# Editing a minibinder against a cyanobacterial fibrillin-domain protein

The target is a plastid lipid-associated protein/fibrillin conserved domain-containing protein from Cyanobacteriota, possibly a single domain of it.

Target sequence: MTGSEFVATLTQAGKNSDRPSAKIIVDALLLAEKTAKQQRISYNFDSLVGTWRLCFATGTRKVRQRGGIILGKGFYWTKLTPTYLSFGEATSAKAEISNQVKLGSVFLKLTGPAKYLSKKNLLAFDFIHIQISLFGRVIYNQPLGGNKSQTKDFDNEPIAKLPFFAFFLITEDFIAARGRGGGLALWFREK

Starting binder sequence: MDDDDDEFDSSLEELLRILIEILKRAGFPDYREVARRFYKVLRFLFYFQGVEDLEEFIERMRRR

Here is the predicted structure of the unmutated complex.
């Protein structure tokens, strides 16, 4: 599969029918990651702004002989729990991240500050708030981490110690990243 | 089944209990199954993203 072919393959993953097999998507994601490293591609945070629906993800498995982690099976994300990743700029020009999960009329939202390192295409973050709604009514609304999750602690925390995404493909329609846990994921822009 | 046992430590089991209580108090039908589905999604996201301070997250949720 050539460099331009992985874009066509990944675009097909977002369609309602005749989607590529999980193995084909994983191979396309691996090629995209390799290509981005070889070409030293750098993306701006502005390209991430918006809301993205999770389409495909992998897990990981431990390699017992060396204690390492390898890529697990890939799978298309279930329509039962639509899951979203959102990025925006906060009032003070700081980046903000949100994860959102919906199950029927129940909506769960995690939010917090983010840092973006364009030289590595790496977005680090910390979730500091959770909200759960039922039929649009908030039933649970709490800050996370209390006294230990101060905003100034996030500003000083080294990026390597934070949860993060390492993005390797950002287009108008979809984004792909490797998570700190070692898995791969593909999201499509939500209208 | 063995993967489910490996996935549940005391902290993660506590997260599931808290989600059940939140949905139960709100009167949501099938609150156990709904909570379990949210828990599985959150657990996957936390592992994928490398959220390591799960104990603090769970402690905050448990106090409410």
């Amino acid at each position: 599969m050539t460099g331009s072919e992985f874009v066509a393959t990944l675009t097909q993953a977002g369609k309602n029918s005749d989607r590529p097999s999980a193995k084909i998507i994983v191979d396309a994601l691996l090629l995209a990651e390799k290509t981005a490293k070889q070409q030293r591609i750098s993306y701006n945070f502005d390209s991430l702004v918006g809301t993205w629906r999770l389409c495909f993800a992998t897990g990981t498995r431990k390699v017992r002989q060396r204690g390492g982690i390898i890529l697990g099976k890939g799978f298309y994300w279930t329509k039962l729990t639509p899951t979203y990743l959102s990025f925006g700029e906060a009032t003070s020009a700081k980046a903000e991240i949100s994860n959102q999960v919906k199950l029927g009329s129940v909506f769960l939202k995690l939010t917090g500050p983010a840092k973006y390192l364009s030289k590595k295409n790496l977005l680090a973050f910390d979730f500091i708030h959770i909200q759960i709604s039922l039929f649009g009514r908030v039933i649970y609304n709490q800050p996370l981490g209390g006294n230990k999750s101060q905003t100034k602690d996030f500003d000083n925390e080294p990026i390597a110690k934070l949860p993060f995404f390492a993005f390797f493909l950002i287009t108008e329609d979809f984004i792909a990243a490797r998570g700190r846990g070692g898995g791969l994921a593909l999201w499509f822009r939500e209208k | 089944m063995d993967d489910d046992d490996d996935e549940f430590d005391s902290s993660l089991e506590e997260l599931l209990r808290i989600l059940i209580e939140i949905l139960k108090r709100a009167g949501f039908p099938d609150y156990r199954e709904v909570a379990r589905r949210f828990y599985k999604v959150l657990r996957f996201l936390f592992y994928f993203q490398g959220v390591e301070d799960l104990e603090e997250f769970i402690e905050r949720m448990r106090r409410r």

All structures and binding outcomes described here are computed predictions, not measurements.

## Phe46Val

The first mutant carries Phe46Val in the binder's second helix, where the phenylalanine rests against target Leu110. The edit is predicted to weaken binding. Valine finds no lasting partner and the binder shifts, trading some first-helix contacts for others. The shorter side chain probably cannot reach Leu110. The starting design remains the current lead.

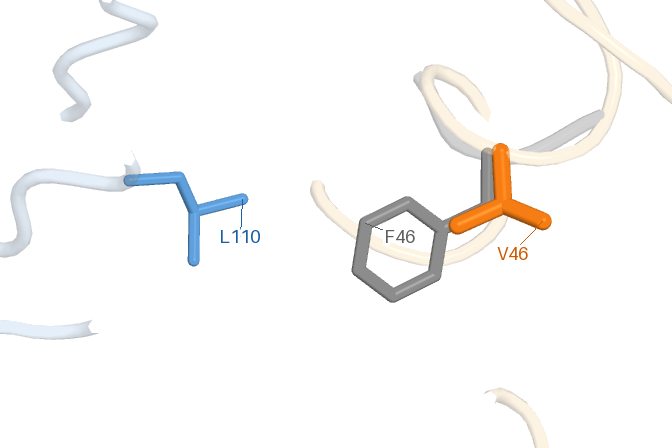
Phe46Val beside target Leu110, with the old side chain in gray, the new one in orange and target residues in blue. Only one of the repeated predictions is pictured each time, with dashes for its possible hydrogen bonds; the text counts only contacts that most of the models share.

## Ser10Arg

Ser10Arg replaces a first-helix residue that has no regular contact with the target. With this edit, the binder is expected to bind about as strongly as before. Arginine also stays clear of the target, which likely explains the indifference, and the edit is not kept.

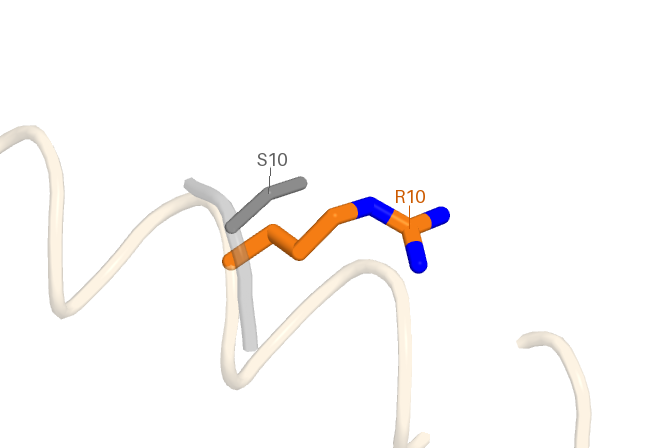
Ser10Arg, with no target residue near enough to be drawn.

## Ile22Phe

Ile22Phe enlarges a first-helix side chain lying against target Ile132 and Tyr140. The predicted verdict is an impaired binder. The ring keeps those partners and adds Ile139, but binder Ala26 loses Ile139 and binder Met61 loses its backbone hydrogen bond to Tyr140. The extra bulk seems to displace its neighbors, and the current lead stands.

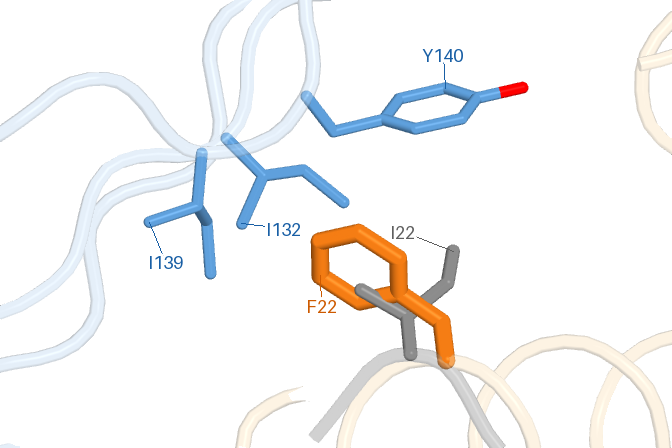
Ile22Phe with target Ile132, Ile139 and Tyr140.

## Leu19Arg/Tyr47Phe

In the first and second helices respectively, binder Leu19 grazes target Ile132 and binder Tyr47 grazes target Gly181. Leu19Arg/Tyr47Phe weakens predicted binding and is dropped. Arg19 lies against target Tyr140, while Phe47 stays peripheral. Binder Ile22 and Ala26 lose their hydrophobic contacts, despite small gains elsewhere. Arginine may intrude on that patch, but neither edit is tested alone.

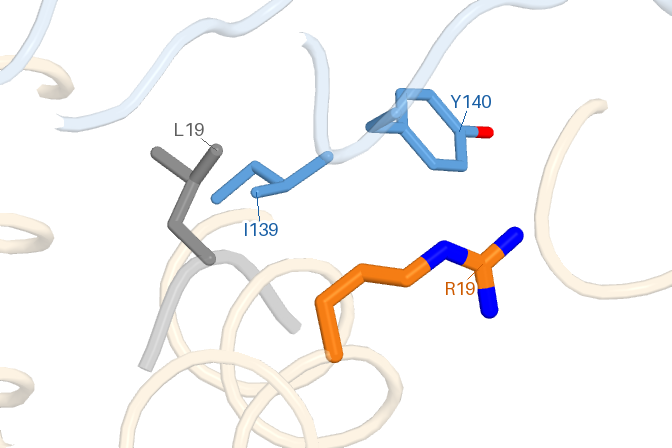
Leu19Arg near target Ile139 and Tyr140, with the old binder laid onto the new pose.

## Phe48Asp

Phe48Asp alters a second-helix residue nestled among target Phe165, Gly179, Gly183, Leu184, Ala185 and Trp187, its backbone hydrogen-bonded to target Arg180 and Gly181. So edited, the binder is expected to bind far less strongly. No reliable bound arrangement emerges, so the new contacts are unknown. Exchanging a ring for a small charged group in a nonpolar pocket is probably very costly, and Phe48 stays.

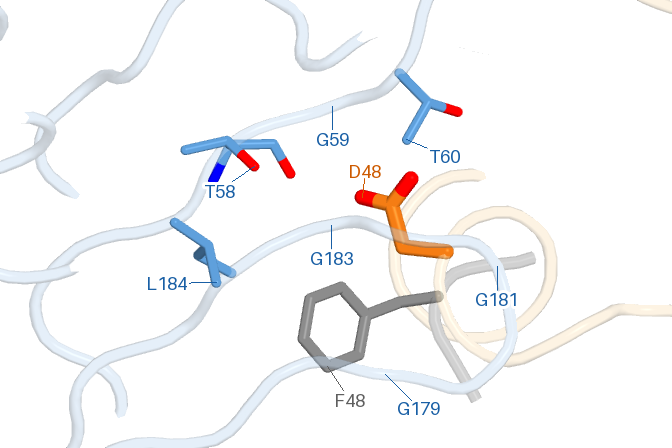
Phe48Asp with target Thr58, Gly59, Thr60, Gly179, Gly181, Gly183 and Leu184.

## Glu56Gln

Glu56Gln removes a charge from the third helix, where the glutamate touches target Gly145. The variant is modelled as a roughly equivalent binder. Glutamine holds no persistent contact, suggesting that neither the charge nor the touch contributes much. The current lead is unchanged.

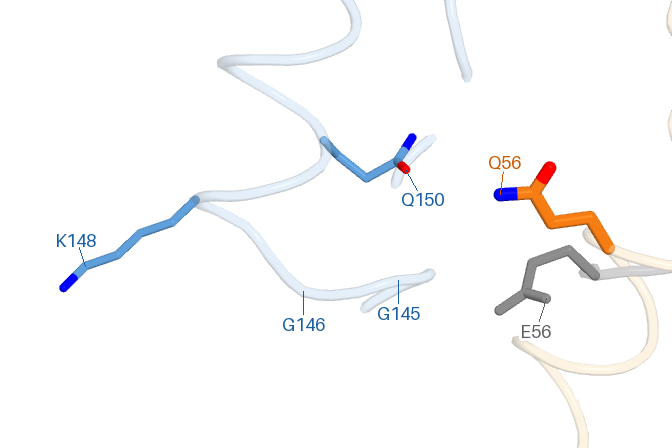
Glu56Gln with target Gly145, Gly146, Lys148 and Gln150.

## Gln49Asp

Binder Gln49, in the second helix, hydrogen-bonds to target Asn99, lies against target Phe125 and Phe165, and makes a backbone hydrogen bond with target Phe164. Gln49Asp is predicted to weaken binding. Aspartate meets target Gly181 instead, and the binder settles differently. A shorter, charged side chain probably cannot reproduce the amide's bond amid aromatic neighbors. The edit is discarded.

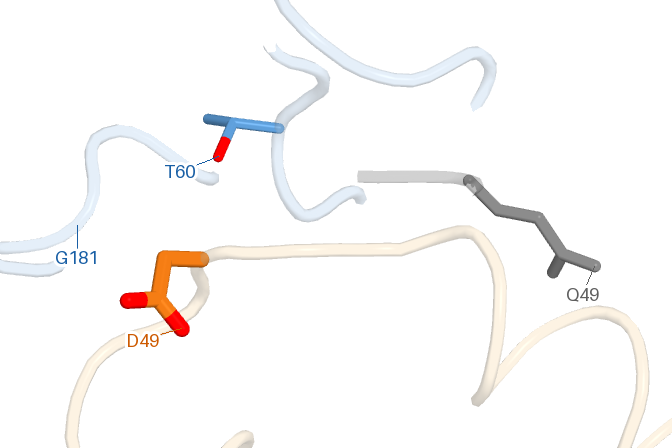
Gln49Asp near target Thr60 and Gly181, with the old binder laid onto the new pose.

## Ile22Trp/Glu52Trp

Binder Ile22 touches target Ile132 and Tyr140, and Glu52, in the loop after the second helix, forms a salt bridge with target Arg180. If edited by Ile22Trp/Glu52Trp, the binder is predicted to bind less strongly. Trp22 retains only Tyr140, and Trp52 leans on Arg180 without the charge pairing. Excess bulk at position 22 would fit the Ile22Phe result, though either edit could be responsible. Neither is kept.

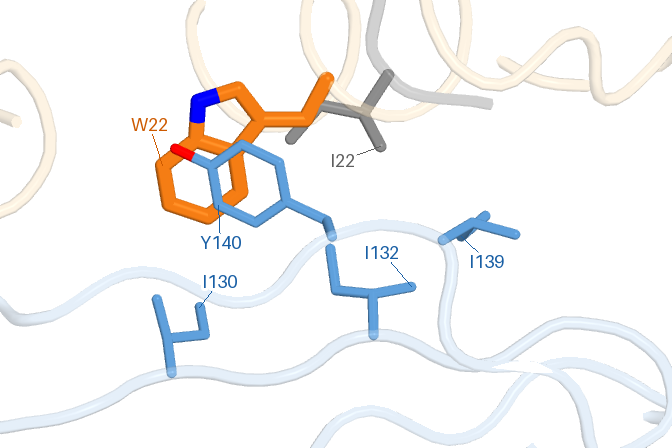
Ile22Trp with target Ile130, Ile132, Ile139 and Tyr140.

## Phe28Val

Phe28Val shrinks a residue in the loop after the first helix, where the ring contacts target Val106 and Leu134. The computed verdict is an improved binder. Valine touches the same partners, so the contacts do not explain the gain, although this patch apparently needs no aromatic ring. The mutant becomes the current lead.

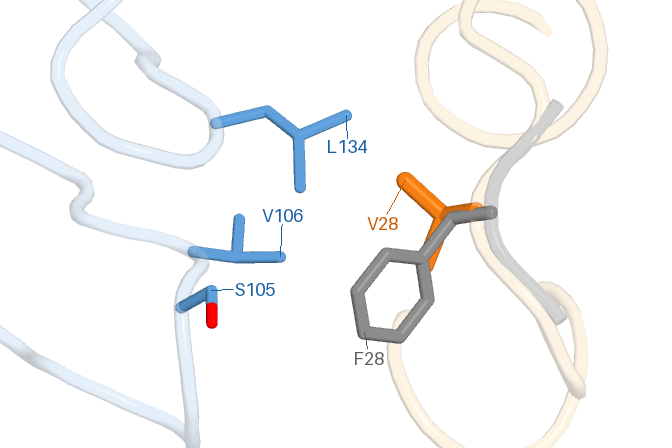
Phe28Val with target Ser105, Val106 and Leu134.

## Phe48Thr

Phe48Thr puts a small, uncharged polar residue in place of the binder ring that fills the pocket by target Phe165 and Trp187. It greatly weakens predicted binding. Threonine only skims target Thr58, Gly179, Arg180 and Gly181. Binder Gln49 loses its hydrogen bonds, and binder Met61 its bond to target Tyr140. Taken with Phe48Asp, this suggests that losing the large hydrophobe is damaging even without adding a charge. The current lead stands.

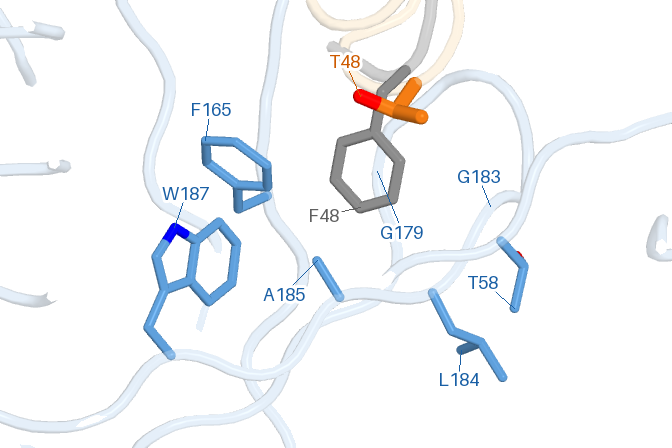
Phe48Thr with target Thr58, Phe165, Gly179, Gly183, Leu184, Ala185 and Trp187.

## Gly50Ala

Gly50Ala adds a methyl group just after the second helix, where the glycine brushes target Pro163, Arg180 and Gly181. With this edit, the binder is expected to bind much less strongly. Alanine only skirts target Thr60, the binder moves, and its Ala26, Val34 and Val41 lose contacts while others form along the first helix. The turn may need glycine's backbone freedom, or may lack room for a methyl. Gly50 is retained.

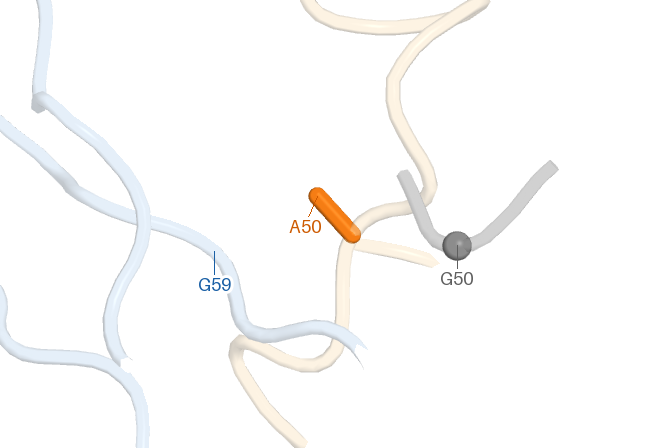
Gly50Ala near target Gly59, with the old binder laid onto the new pose.

## Leu23Phe/Glu52Gln

Binder Leu23, in the first helix, only just reaches target Val106 and Ile139, while binder Glu52 pairs with target Arg180. The Leu23Phe/Glu52Gln variant is modelled as an improved binder. Phe23 sits firmly against Val106, Ile132 and Ile139, Gln52 touches Arg180 without a salt bridge, and binder Arg37 gains target Leu80. Fuller hydrophobic packing is a plausible cause, but the edits cannot be credited separately. Both enter the current lead.

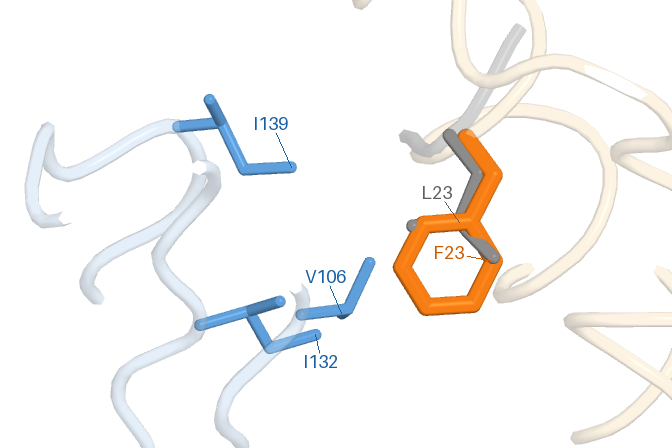
Leu23Phe with target Val106, Ile132 and Ile139.

## Val28Met/Phe44His

Binder Val28 now touches target Leu134, and binder Phe44, in the second helix, contacts target Ala57, Thr58, Phe75 and Trp77. Val28Met/Phe44His is predicted to have little effect on binding. Met28 adds target Val106 and binder Ile22 adds target Ile139, whereas the smaller, more polar His44 keeps only Trp77. Gains and losses may cancel, or both edits may be neutral. Neither is carried forward.

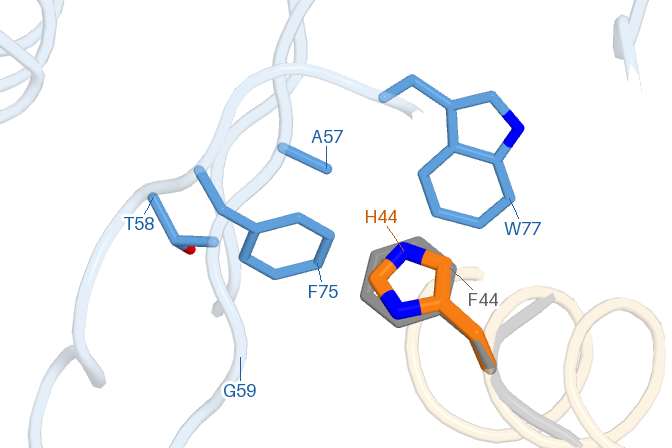
Phe44His with target Ala57, Thr58, Gly59, Phe75 and Trp77.

## Arg64Asn

Arg64Asn changes the binder's C-terminal residue, which lightly touches target Gln142. So edited, the binder is expected to bind about as strongly. Asparagine makes firmer contact with Gln142, but a chain end is probably too mobile for this to matter. The current lead is unchanged.

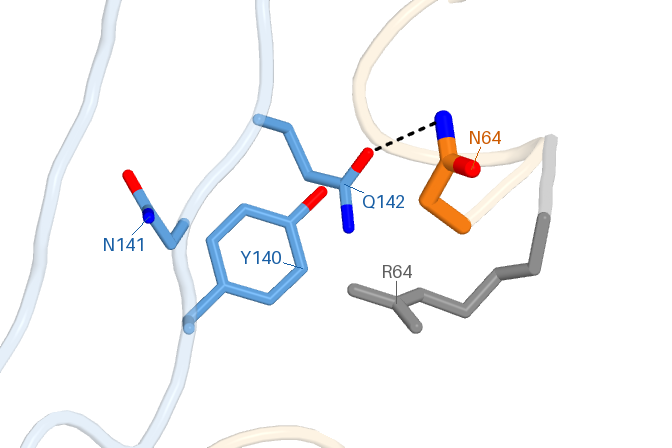
Arg64Asn with target Tyr140, Asn141 and Gln142.

## Phe46Gln

Phe46Gln offers a flexible polar side chain in place of the binder ring beside target Leu110. The predicted verdict is an impaired binder. Glutamine makes no lasting contact, binder Val51 loses target Pro163, and binder Phe57 loses target Leu144. Since valine also fares poorly here, the site probably needs both size and hydrophobicity. Phe46 stays.

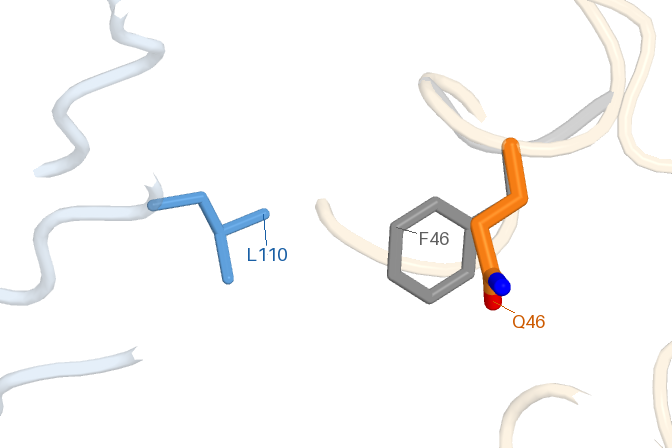
Phe46Gln beside target Leu110.

## Phe57Met

Phe57Met alters a third-helix residue resting on target Leu110 and Leu144. The edit is predicted to improve binding. Methionine keeps Leu144, exchanges Leu110 for target Phe127, and forms a backbone hydrogen bond with target Gly145. Binder Glu56 gains a backbone bond with target Gly146, and binder Asp5 a salt bridge with target Lys62, although binder Val51 loses target Pro163. The flexible side chain may let the helix settle closer to this glycine-containing loop. The mutant becomes the current lead.

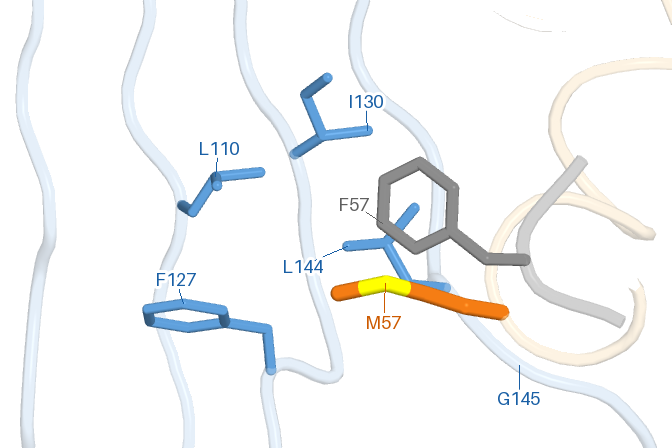
Phe57Met with target Leu110, Phe127, Ile130, Leu144 and Gly145.

## The final design

The best design overall carries Leu23Phe/Phe28Val/Glu52Gln/Phe57Met. Its interface is modelled with confidence, and its predicted binding is far better than that of the starting binder.

Final sequence: MDDDDDEFDSSLEELLRILIEIFKRAGVPDYREVARRFYKVLRFLFYFQGVQDLEEMIERMRRR

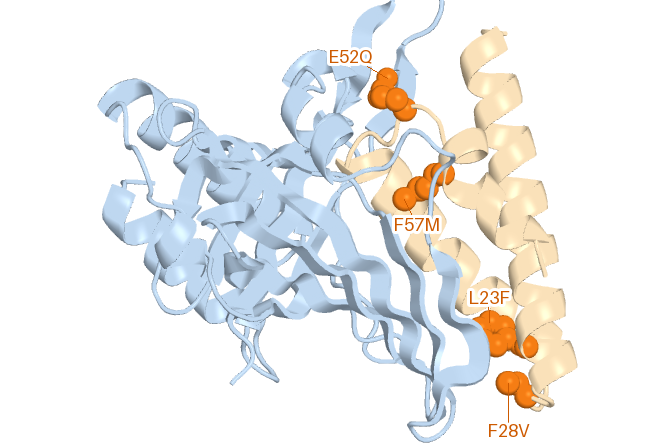
The final complex, with the target in pale blue, the binder in pale orange and the side chains that differ from the start as orange spheres.

## What the target wants from a binder

The predictions favor an interface centered on the binder's second helix. Phe48 supplies a large hydrophobe for the pocket by target Phe165 and Trp187, Gln49 a neutral amide for target Asn99, and Phe46 a ring that reaches target Leu110, with glycine following at position 50. Binder Phe38, Val41, Leu42 and Leu45 extend the nonpolar face, although no mutant tests them.

On the flanks, the models favor hydrophobes of fitting size. Binder Ile22 and Phe23 cover the patch around target Ile132, Ile139 and Tyr140, though Phe23 is tested only alongside Gln52. Valine suffices at position 28, and methionine suits position 57 beside target Phe127 and Leu144. The salt bridge to target Arg180 appears dispensable, and the substitutions tried at binder positions 10, 56 and 64 matter little.

The predictions argue against small or polar residues at binder positions 46 and 48, aspartate at 49, even alanine at 50, and aromatic bulk at 22.